Side-chain swaps in a minibinder against 50S ribosomal protein L19

The target was 50S ribosomal protein L19 from Prevotella.

Target sequence: MREKLLLVIALAFVQLNMLAQTQEHSDNPLVVIDGMAVNDSILQVSQTEMLSDSAKQIVARRLDCLNSYAIDTIIVVDKAAAEKVILCKPNTSGIILITTNSLAELELMIDGKRRKPRKRITIIDALYFPEYFATALSKSLHRKKIKKMELLIHKGTVSPERKSMVVITTK

Starting binder sequence: MPLRVVRRDRFNINLEIDDQLIQLDLIVDELEDGSLRIDAERYRYDPDRGSFEFVGRSTVPLPPGANVYRR

Computed backbone of the complex, before any changes:
């Protein structure tokens, strides 16, 4: 368990560095979710799609881990404006800034007890930013070792205020 | 008569441009007419110093309808 977790963290660290490093080689916009850049394999969207009335539904469907009620803001920055924002001429067709609200946040259960995470952690972090997720989660573990971890994803709209949960066993 | 800010969002974005690690600090203000103003600060990681160093700043206006809030 411990060795496999350390290996997963190390591989995730390499993947996060590659993720941050690859954002500038596409004709698609640079997409940012809650301050973290995502590549096309995580979320590929166009400016036209993000300006439509269905933009939040499109994002939620393509991420496939939350419902559209968890999407707070979508801001489209066209190519000309993006060049000024980045202070250079990136090889992108603009920037799409996406924020999530509290419905994207994970509830934390450790050894059968609900805990308040010490850092904001979303379902997107758990699925797509595993180094950040592991680092943020470790602050709530107080040096305990993870024996088992289960991610319970809630993306349904029937009870839209329900949150996804990470369930951890340390003993 | 300057327009009032009705909403402010902050973003801290880490990315790589041309093999350089970049951090963008954005303040995105929504003004009362629905337009946006983006105040951007750019930092570049200097591996020799082990720190992010300020590169520059800009202010970028976007007209009303350039975004999709809470749809």
């Amino acid at each position: 368990m411990r060795e496999k977790l350390l290996l997963v963290i190390a591989l995730a660290f390499v993947q996060l560095n590659m993720l941050a490093q690859t954002q500038e080689h596409s004709d698609n916009p640079l997409v940012v979710i809650d301050g973290m850049a995502v590549n096309d394999s995580i979320l590929q969207v166009s400016q036209t799609e993000m300006l439509s009335d269905s933009a939040k539904q499109i994002v939620a469907r393509r991420l496939d881990c939350l419902n559209s009620y968890a999407i707070d803001t979508i801001i489209v920055v066209d190519k000309a404006a993006a060049e000024k924002v980045i202070l250079c001429k990136p090889n992108t067709s603009g920037i799409i800034l996406i924020t999530t609200n509290s419905l994207a946040e994970l509830e934390l259960m450790i050894d059968g007890k609900r805990r308040k995470p010490r850092k904001r952690i979303t379902i997107i972090d758990a699925l797509y930013f595993p180094e950040y997720f592991a680092t943020a989660l470790s602050k709530s573990l107080h040096r305990k070792k993870i024996k088992k971890m289960e991610l319970l994803i809630h993306k349904g709209t029937v009870s839209p205020e329900r949150k996804s949960m990470v369930v951890i066993t340390t003993k | 008569m300057p327009l009032r800010v009705v909403r402010r969002d902050r973003f801290n974005i880490n990315l790589e441009i041309d093999d350089q690690l970049i951090q963008l600090d954005l303040i995105v203000d929504e003004l009362e007419d629905g337009s946006l103003r983006i105040d951007a600060e750019r930092y570049r990681y200097d591996p020799d110093r082990g720190s992010f160093e300020f590169v520059g700043r800009s202010t970028v206006p976007l007209p009303p309808g350039a975004n999709v809030y809470r749809r």

All structures and binding outcomes were computed predictions, not experimental measurements.

Binding by the E16I+A40S variant was predicted to surpass that of the starting design. Binder Glu16 had made no lasting contact, whereas Ile16 rested against target Ala20 and formed backbone hydrogen bonds with target Gln21 and Gln23. Binder Ser40 kept alanine's contact with target Val85 and added a hydrogen bond to its backbone. Isoleucine's preference for strands and serine's small hydroxyl could each have helped, and both were carried forward in the running best.

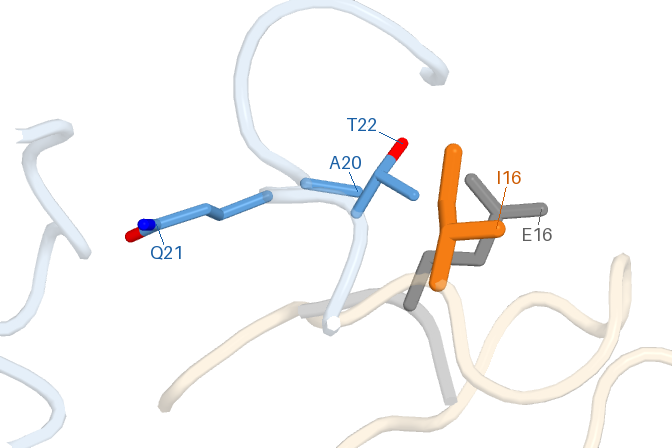
E16I beside target Ala20, Gln21 and Thr22, with the old side chain gray, the new one orange and target residues blue. Each close-up shows one of several predicted models, with close polar atoms joined by dashes; a bond that most other predictions lack is treated as absent in the text.

The predictions made D9W+R42Q neutral for binding, so the running best stood. Binder Asp9 had only grazed target Thr73, while Trp9 lay against both Thr73 and Ile75. Binder Gln42 still hydrogen-bonded to the target backbone, at Val85 and Leu87 where arginine had used Ile86 and Leu87. Binder Val28 lost target Ile75, however, so the tryptophan may merely have traded one contact for another.

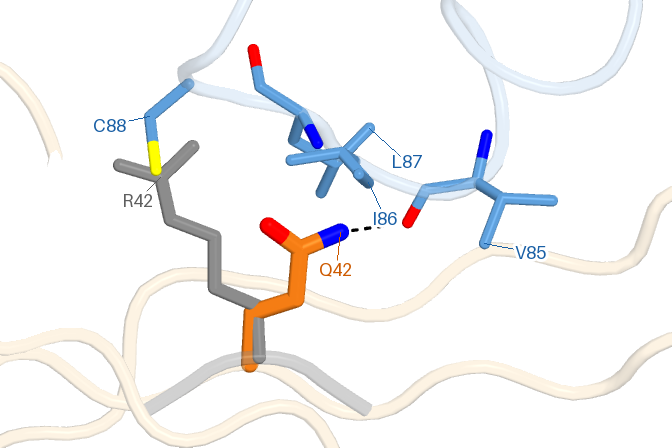
R42Q beside target Val85, Ile86, Leu87 and Cys88.

The modelled outcome of R7W+N14P was a gain in binding. In the binder's first strand, Arg7 gave up a salt bridge with target Asp72, and Trp7 settled on target Ile75. Binder Asn14 had touched target Ala20 and paired with the backbone of Gln21; Pro14 lost that bond but met target Leu16, Leu19 and Ala20. Burying nonpolar surface probably outweighed the lost polar bonds, though neither swap was tested alone. Both entered the running best.

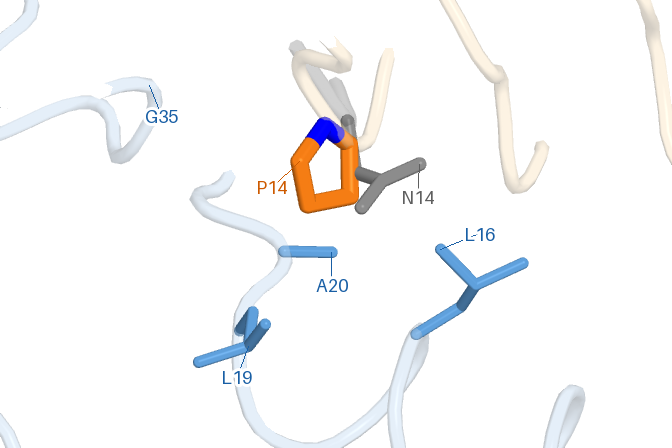
N14P beside target Leu16, Leu19 and Ala20.

I13L+I16Y+Y45M+A66Y was computed to be a strongly affinity-reducing change and was dropped. Binder Leu13 and Met45 kept their predecessors' partners, and Tyr66 added a hydrogen bond to target Asp78. The clearest loss was at binder position 16, where tyrosine retained target Ala20 but gave up Gln21, Thr22 and the backbone pairing. Its ring may have fitted poorly there, although the other swaps could have shared the blame.

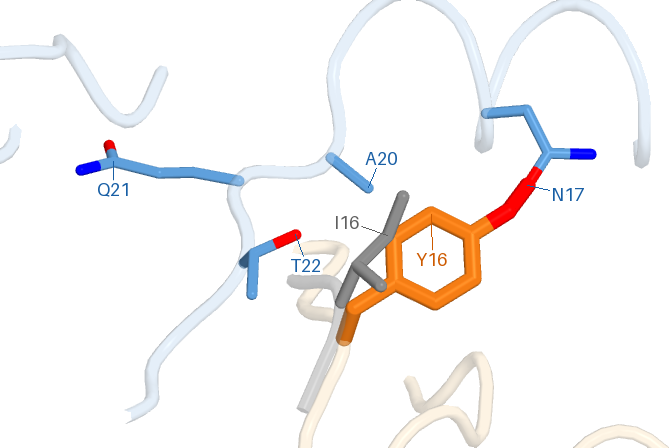
I16Y beside target Asn17, Ala20, Gln21 and Thr22.

With I17L+Q23R+A66R+N67Q in place, predicted binding stayed level, and the running best was unchanged. Binder Arg66 preserved alanine's backbone bond to target Val76 and added a salt bridge with target Asp78. Binder positions 17, 23 and 67 had little or no contact before or after. A salt bridge from a loop may have earned little because both charges had to give up some water to form it.

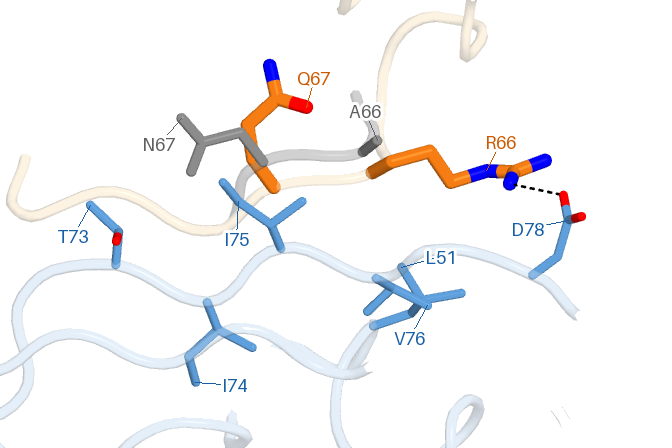
A66R and N67Q beside target Ile74, Ile75, Val76 and Asp78.

In the calculations, R42K+A66R left binding essentially unchanged and was not kept. Binder Lys42 did much the same job as arginine, bonding to the backbone of target Ile86 and now also Leu87. Binder position 66 exchanged the backbone of target Val76 for that of Leu51. The binder also moved, taking its Pro14 off target Leu16, Leu19 and Ala20, so gains and losses may have cancelled.

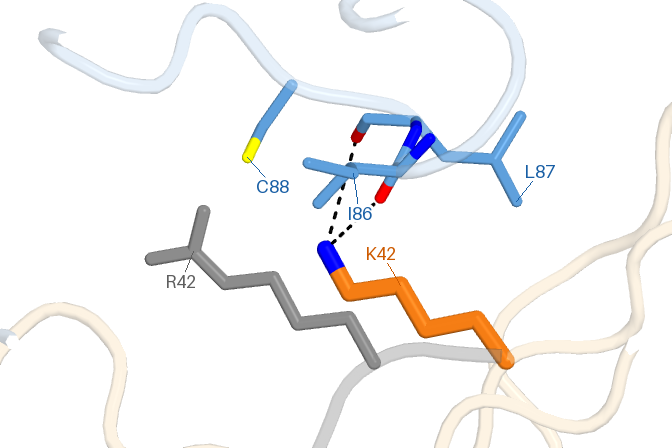
R42K beside target Ile86, Leu87 and Cys88.

Predicted binding by the R42K+Y69W variant resembled that of the running best, which stayed in place. Binder Tyr69 had leaned on target Lys56, while the larger Trp69 also covered target Ile71 through Ile74 and made a backbone bond with Ile74. Binder Lys42 again held the backbone of target Ile86 and Leu87. Meanwhile binder Trp7 lost target Ile75, which perhaps offset the broader contact.

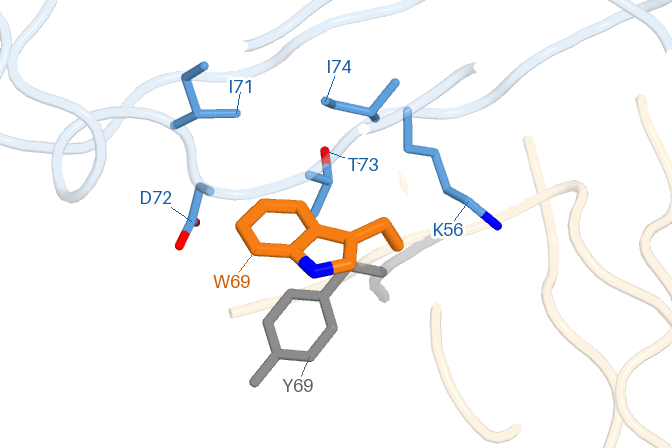
Y69W beside target Lys56 and Ile71 through Ile74.

F11A+L21F+F52Y+G56V came out a heavy loser for predicted binding and was discarded. No reliable bound arrangement emerged, so its new contacts could not be read. Beforehand, binder Phe11 had covered target Leu97 and Thr99, binder Leu21 had met target Phe13 and Leu16, binder Phe52 had shared that leucine, and binder Gly56 had skimmed target Leu87. Removing the Phe11 ring plausibly left a hollow, but added bulk at the other sites might also have interfered.

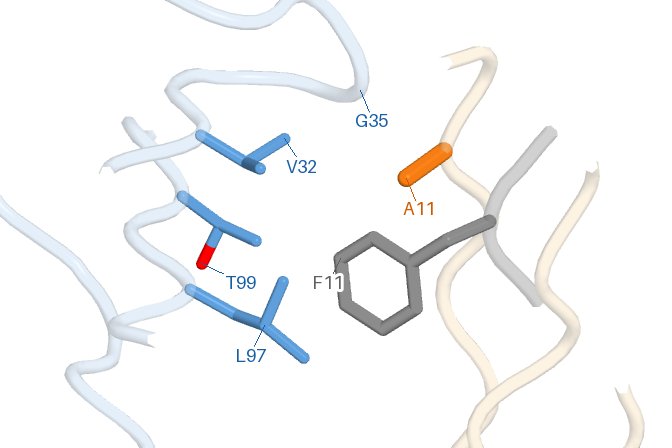
F11A beside target Val32, Gly35, Leu97 and Thr99.

The computed outcome of L15Q+I17M was a large loss of binding, and neither swap was retained. Binder Leu15 had sat against target Leu30, which the polar Gln15 hardly reached. Binder Met17 engaged target Ile86 and Cys88 more fully than isoleucine had, yet the binder shifted and its Pro14 left target Leu16 and Ala20. A likely cause was the placement of an amide where the target offered a hydrocarbon side chain.

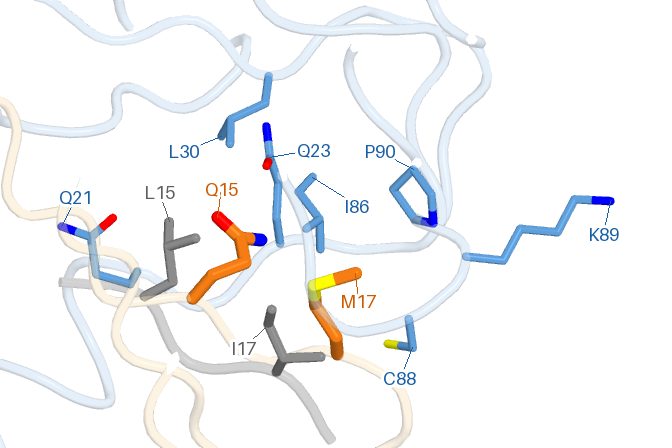
L15Q and I17M beside target Gln23, Leu30, Ile86 and Cys88.

For the modelled complex, I16Q+L26V was an affinity-reducing change and was set aside. Binder Gln16 kept the backbone bonds to target Gln21 and Gln23 but lost isoleucine's packing against Ala20, Gln21 and Thr22. Binder Leu26 had spanned target Val85 and Leu97, whereas the shorter Val26 only brushed Val85. Both swaps removed packing, suggesting that backbone pairing could not stand in for well-fitted side chains.

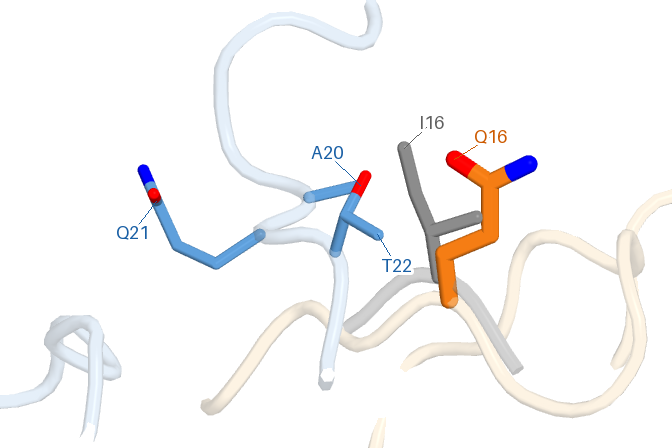
I16Q beside target Ala20, Gln21 and Thr22.

With F11Y+N67D in place, predicted binding fell, and the running best stood. Binder Tyr11 touched target Leu97 and Thr99 as phenylalanine had, and binder Asp67 gained a backbone bond with target Val76 where asparagine had made only glancing contacts. Binder Ile16 lost its packing against target Gln21, but these small changes did not clearly explain the decline. The added hydroxyl or negative charge may have been costly to bury.

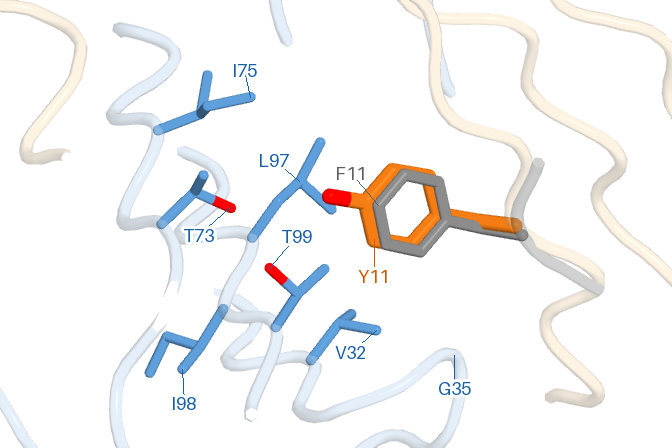
F11Y beside target Val32, Ile75, Leu97 and Thr99.

I13E+I16A+G50N+V68F was predicted to weaken binding greatly and was rejected. Binder Ile13 had contacted target Val32 and Gly35, and binder Ile16 the target stretch from Ala20 to Gln23; neither replacement held a steady partner. Binder Asn50 lost glycine's faint contact with target Ile9, and binder Phe68 met target Ile75 instead of Ala55 and Ile74. The binder moved, pulling its Phe11 off target Leu97 and Thr99. Losing both isoleucines probably loosened the first strand's grip.

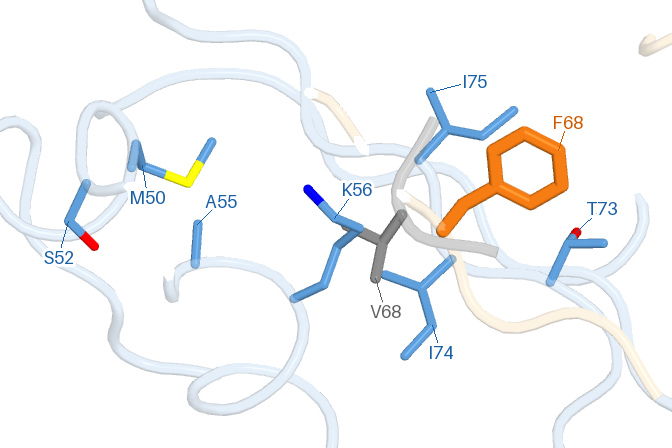
V68F beside target Ala55, Lys56, Ile74 and Ile75.

Computed binding by the L24R+A66G variant trailed far behind that of the running best, which was retained. Binder Leu24 had nestled against target Val85 and Ile86, and binder Ala66 had paired with the backbone of target Val76. The variant could not be placed on the target with confidence. A charge facing that nonpolar patch was a likely problem, although glycine may also have made the binder's loop too flexible.

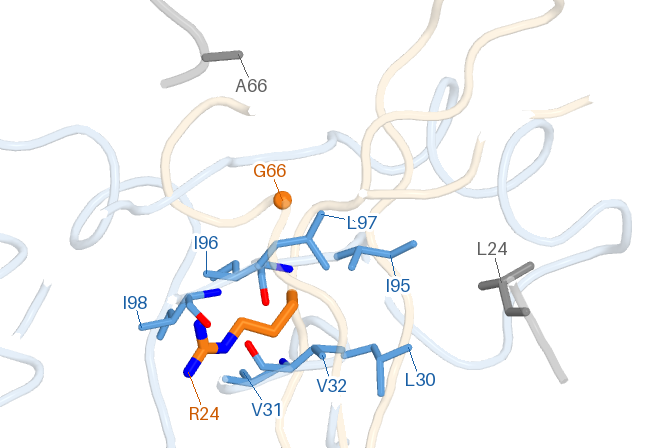
L24R and A66G, with the variant laid onto the earlier design's pose, shown with target Leu30 through Val32 and Ile95 through Ile98.

The predictions marked L24I+L26S as a loser for binding by a wide margin, and it was dropped. Binder Ile24 kept target Ile86 but lost Val85, while binder Ser26 gave up target Leu97 and scarcely reached Val85. The binder shifted, and its Ile13 and Pro14 lost contacts too. Together with the earlier valine variant, this suggested that position 26 needed leucine's length and nonpolar surface, though it was never changed alone.

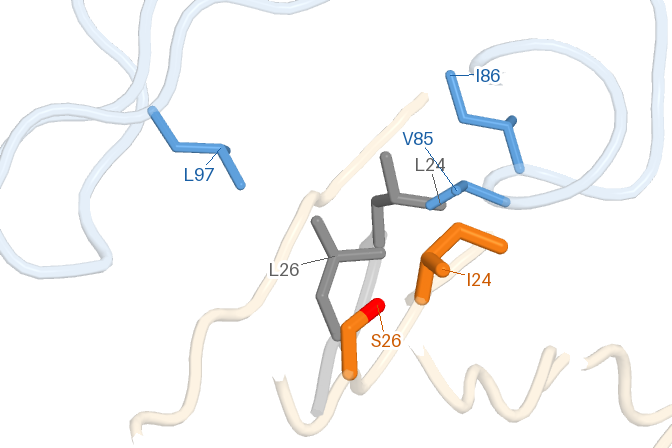
L24I and L26S beside target Val85, Ile86 and Leu97.

The predicted outcome of R42K+A66R+N67Q+Y69W was a gain in binding, and all four swaps joined the running best. Binder Arg66 traded alanine's bond to target Val76 for a salt bridge with Asp53 and a hydrogen bond to the Leu51 backbone. Binder Trp69 extended beyond tyrosine's partner, target Lys56, to Gln57, Ala60 and Ile74, also pairing with the Ile74 backbone. Binder Lys42 preserved arginine's contacts, and Gln67 remained peripheral. As the binder repositioned, its Phe11 gained target Ile75 and its Pro14 left target Leu16 and Leu19.

Each of these swaps had already appeared in a neutral variant, so the benefit seemed to depend on their combination. Binder Arg66 and Trp69, together for the first time, may have supported each other along the target segment from Leu51 to Ala60.

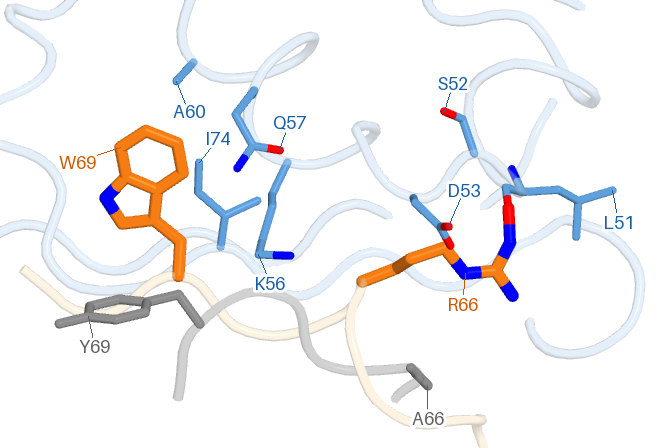
Y69W and A66R beside target Leu51, Asp53, Lys56, Gln57, Ala60 and Ile74.

I13L+R66E was modelled as a sharply affinity-reducing change and was not kept. Binder Glu66 lost all of arginine's contacts with target Leu51 and Asp53, plausibly because the two carboxylates repelled each other. Binder Leu13 kept target Val32 and added Gly35, but the binder moved and its Phe11 and Val28 left target Ile75. Since I13L had also appeared in an earlier poor variant, the charge reversal could not take sole blame.

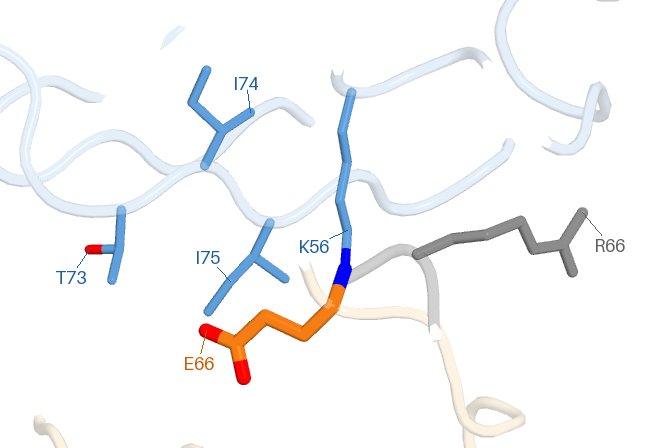
R66E, with the old binder laid onto the new pose, shown with target Lys56, Thr73, Ile74 and Ile75.

With Q23P+Q67N in place, predicted binding fell steeply, and the running best stood. Binder Gln23 had only grazed target Leu5, and binder Gln67 had lightly touched target Lys56 and Ile74 through Val76. The variant gave no trustworthy complex, and such faint contacts did not explain why. Asparagine had been tolerated at position 67 earlier, so suspicion fell on proline, which lacks a backbone amide hydrogen and could have disrupted the binder's second strand.

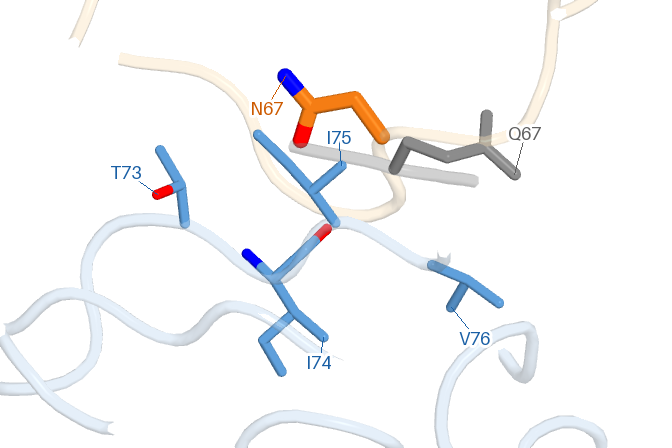
Q67N beside target Thr73, Ile74, Ile75 and Val76.

The best design overall was therefore R7W+N14P+E16I+A40S+R42K+A66R+N67Q+Y69W. It was predicted to bind far better than the start, with a confidently modelled interface.

Final binder sequence: MPLRVVWRDRFNIPLIIDDQLIQLDLIVDELEDGSLRIDSEKYRYDPDRGSFEFVGRSTVPLPPGRQVWRR

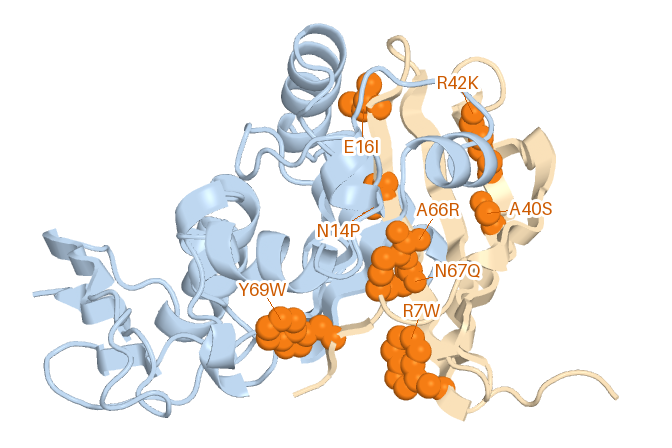
The whole final complex, with the target pale blue, the binder pale orange and side chains that differ from the start as orange spheres.

The predictions favored a binder whose strands presented a broad, closely fitted nonpolar face. Binder Trp7, Phe11 and Val28 gathered around target Ile75, with Phe11 also covering target Leu97 and Thr99. Binder Ile13 and Leu15 met target Val32 and Leu30, while binder Pro14 and Ile16 lay by target Gln15 and Leu16. Target Val85 was surrounded by the binder's aliphatic Leu24, Leu26, Ile38 and Val60. Beside this face, the favored design offered hydrogen-bond donors, Ser40, Lys42 and Ser58, to the target backbone from Lys84 to Ile86. It also placed a positive Arg66 by target Asp53 and a large aromatic Trp69 by target Lys56 and Ile74, which helped only when introduced together with Lys42 and Gln67.

Although swaps always came in groups, the predictions argued against polar or charged side chains at binder positions 13, 15, 24 and 26, against shortening Leu26, and against replacing Phe11 or Ile16. They also disfavored variants with a negative charge at binder position 66 or 67, or a proline at position 23. Extra contacts at the edge generally brought no predicted benefit when the nonpolar face lost its fit.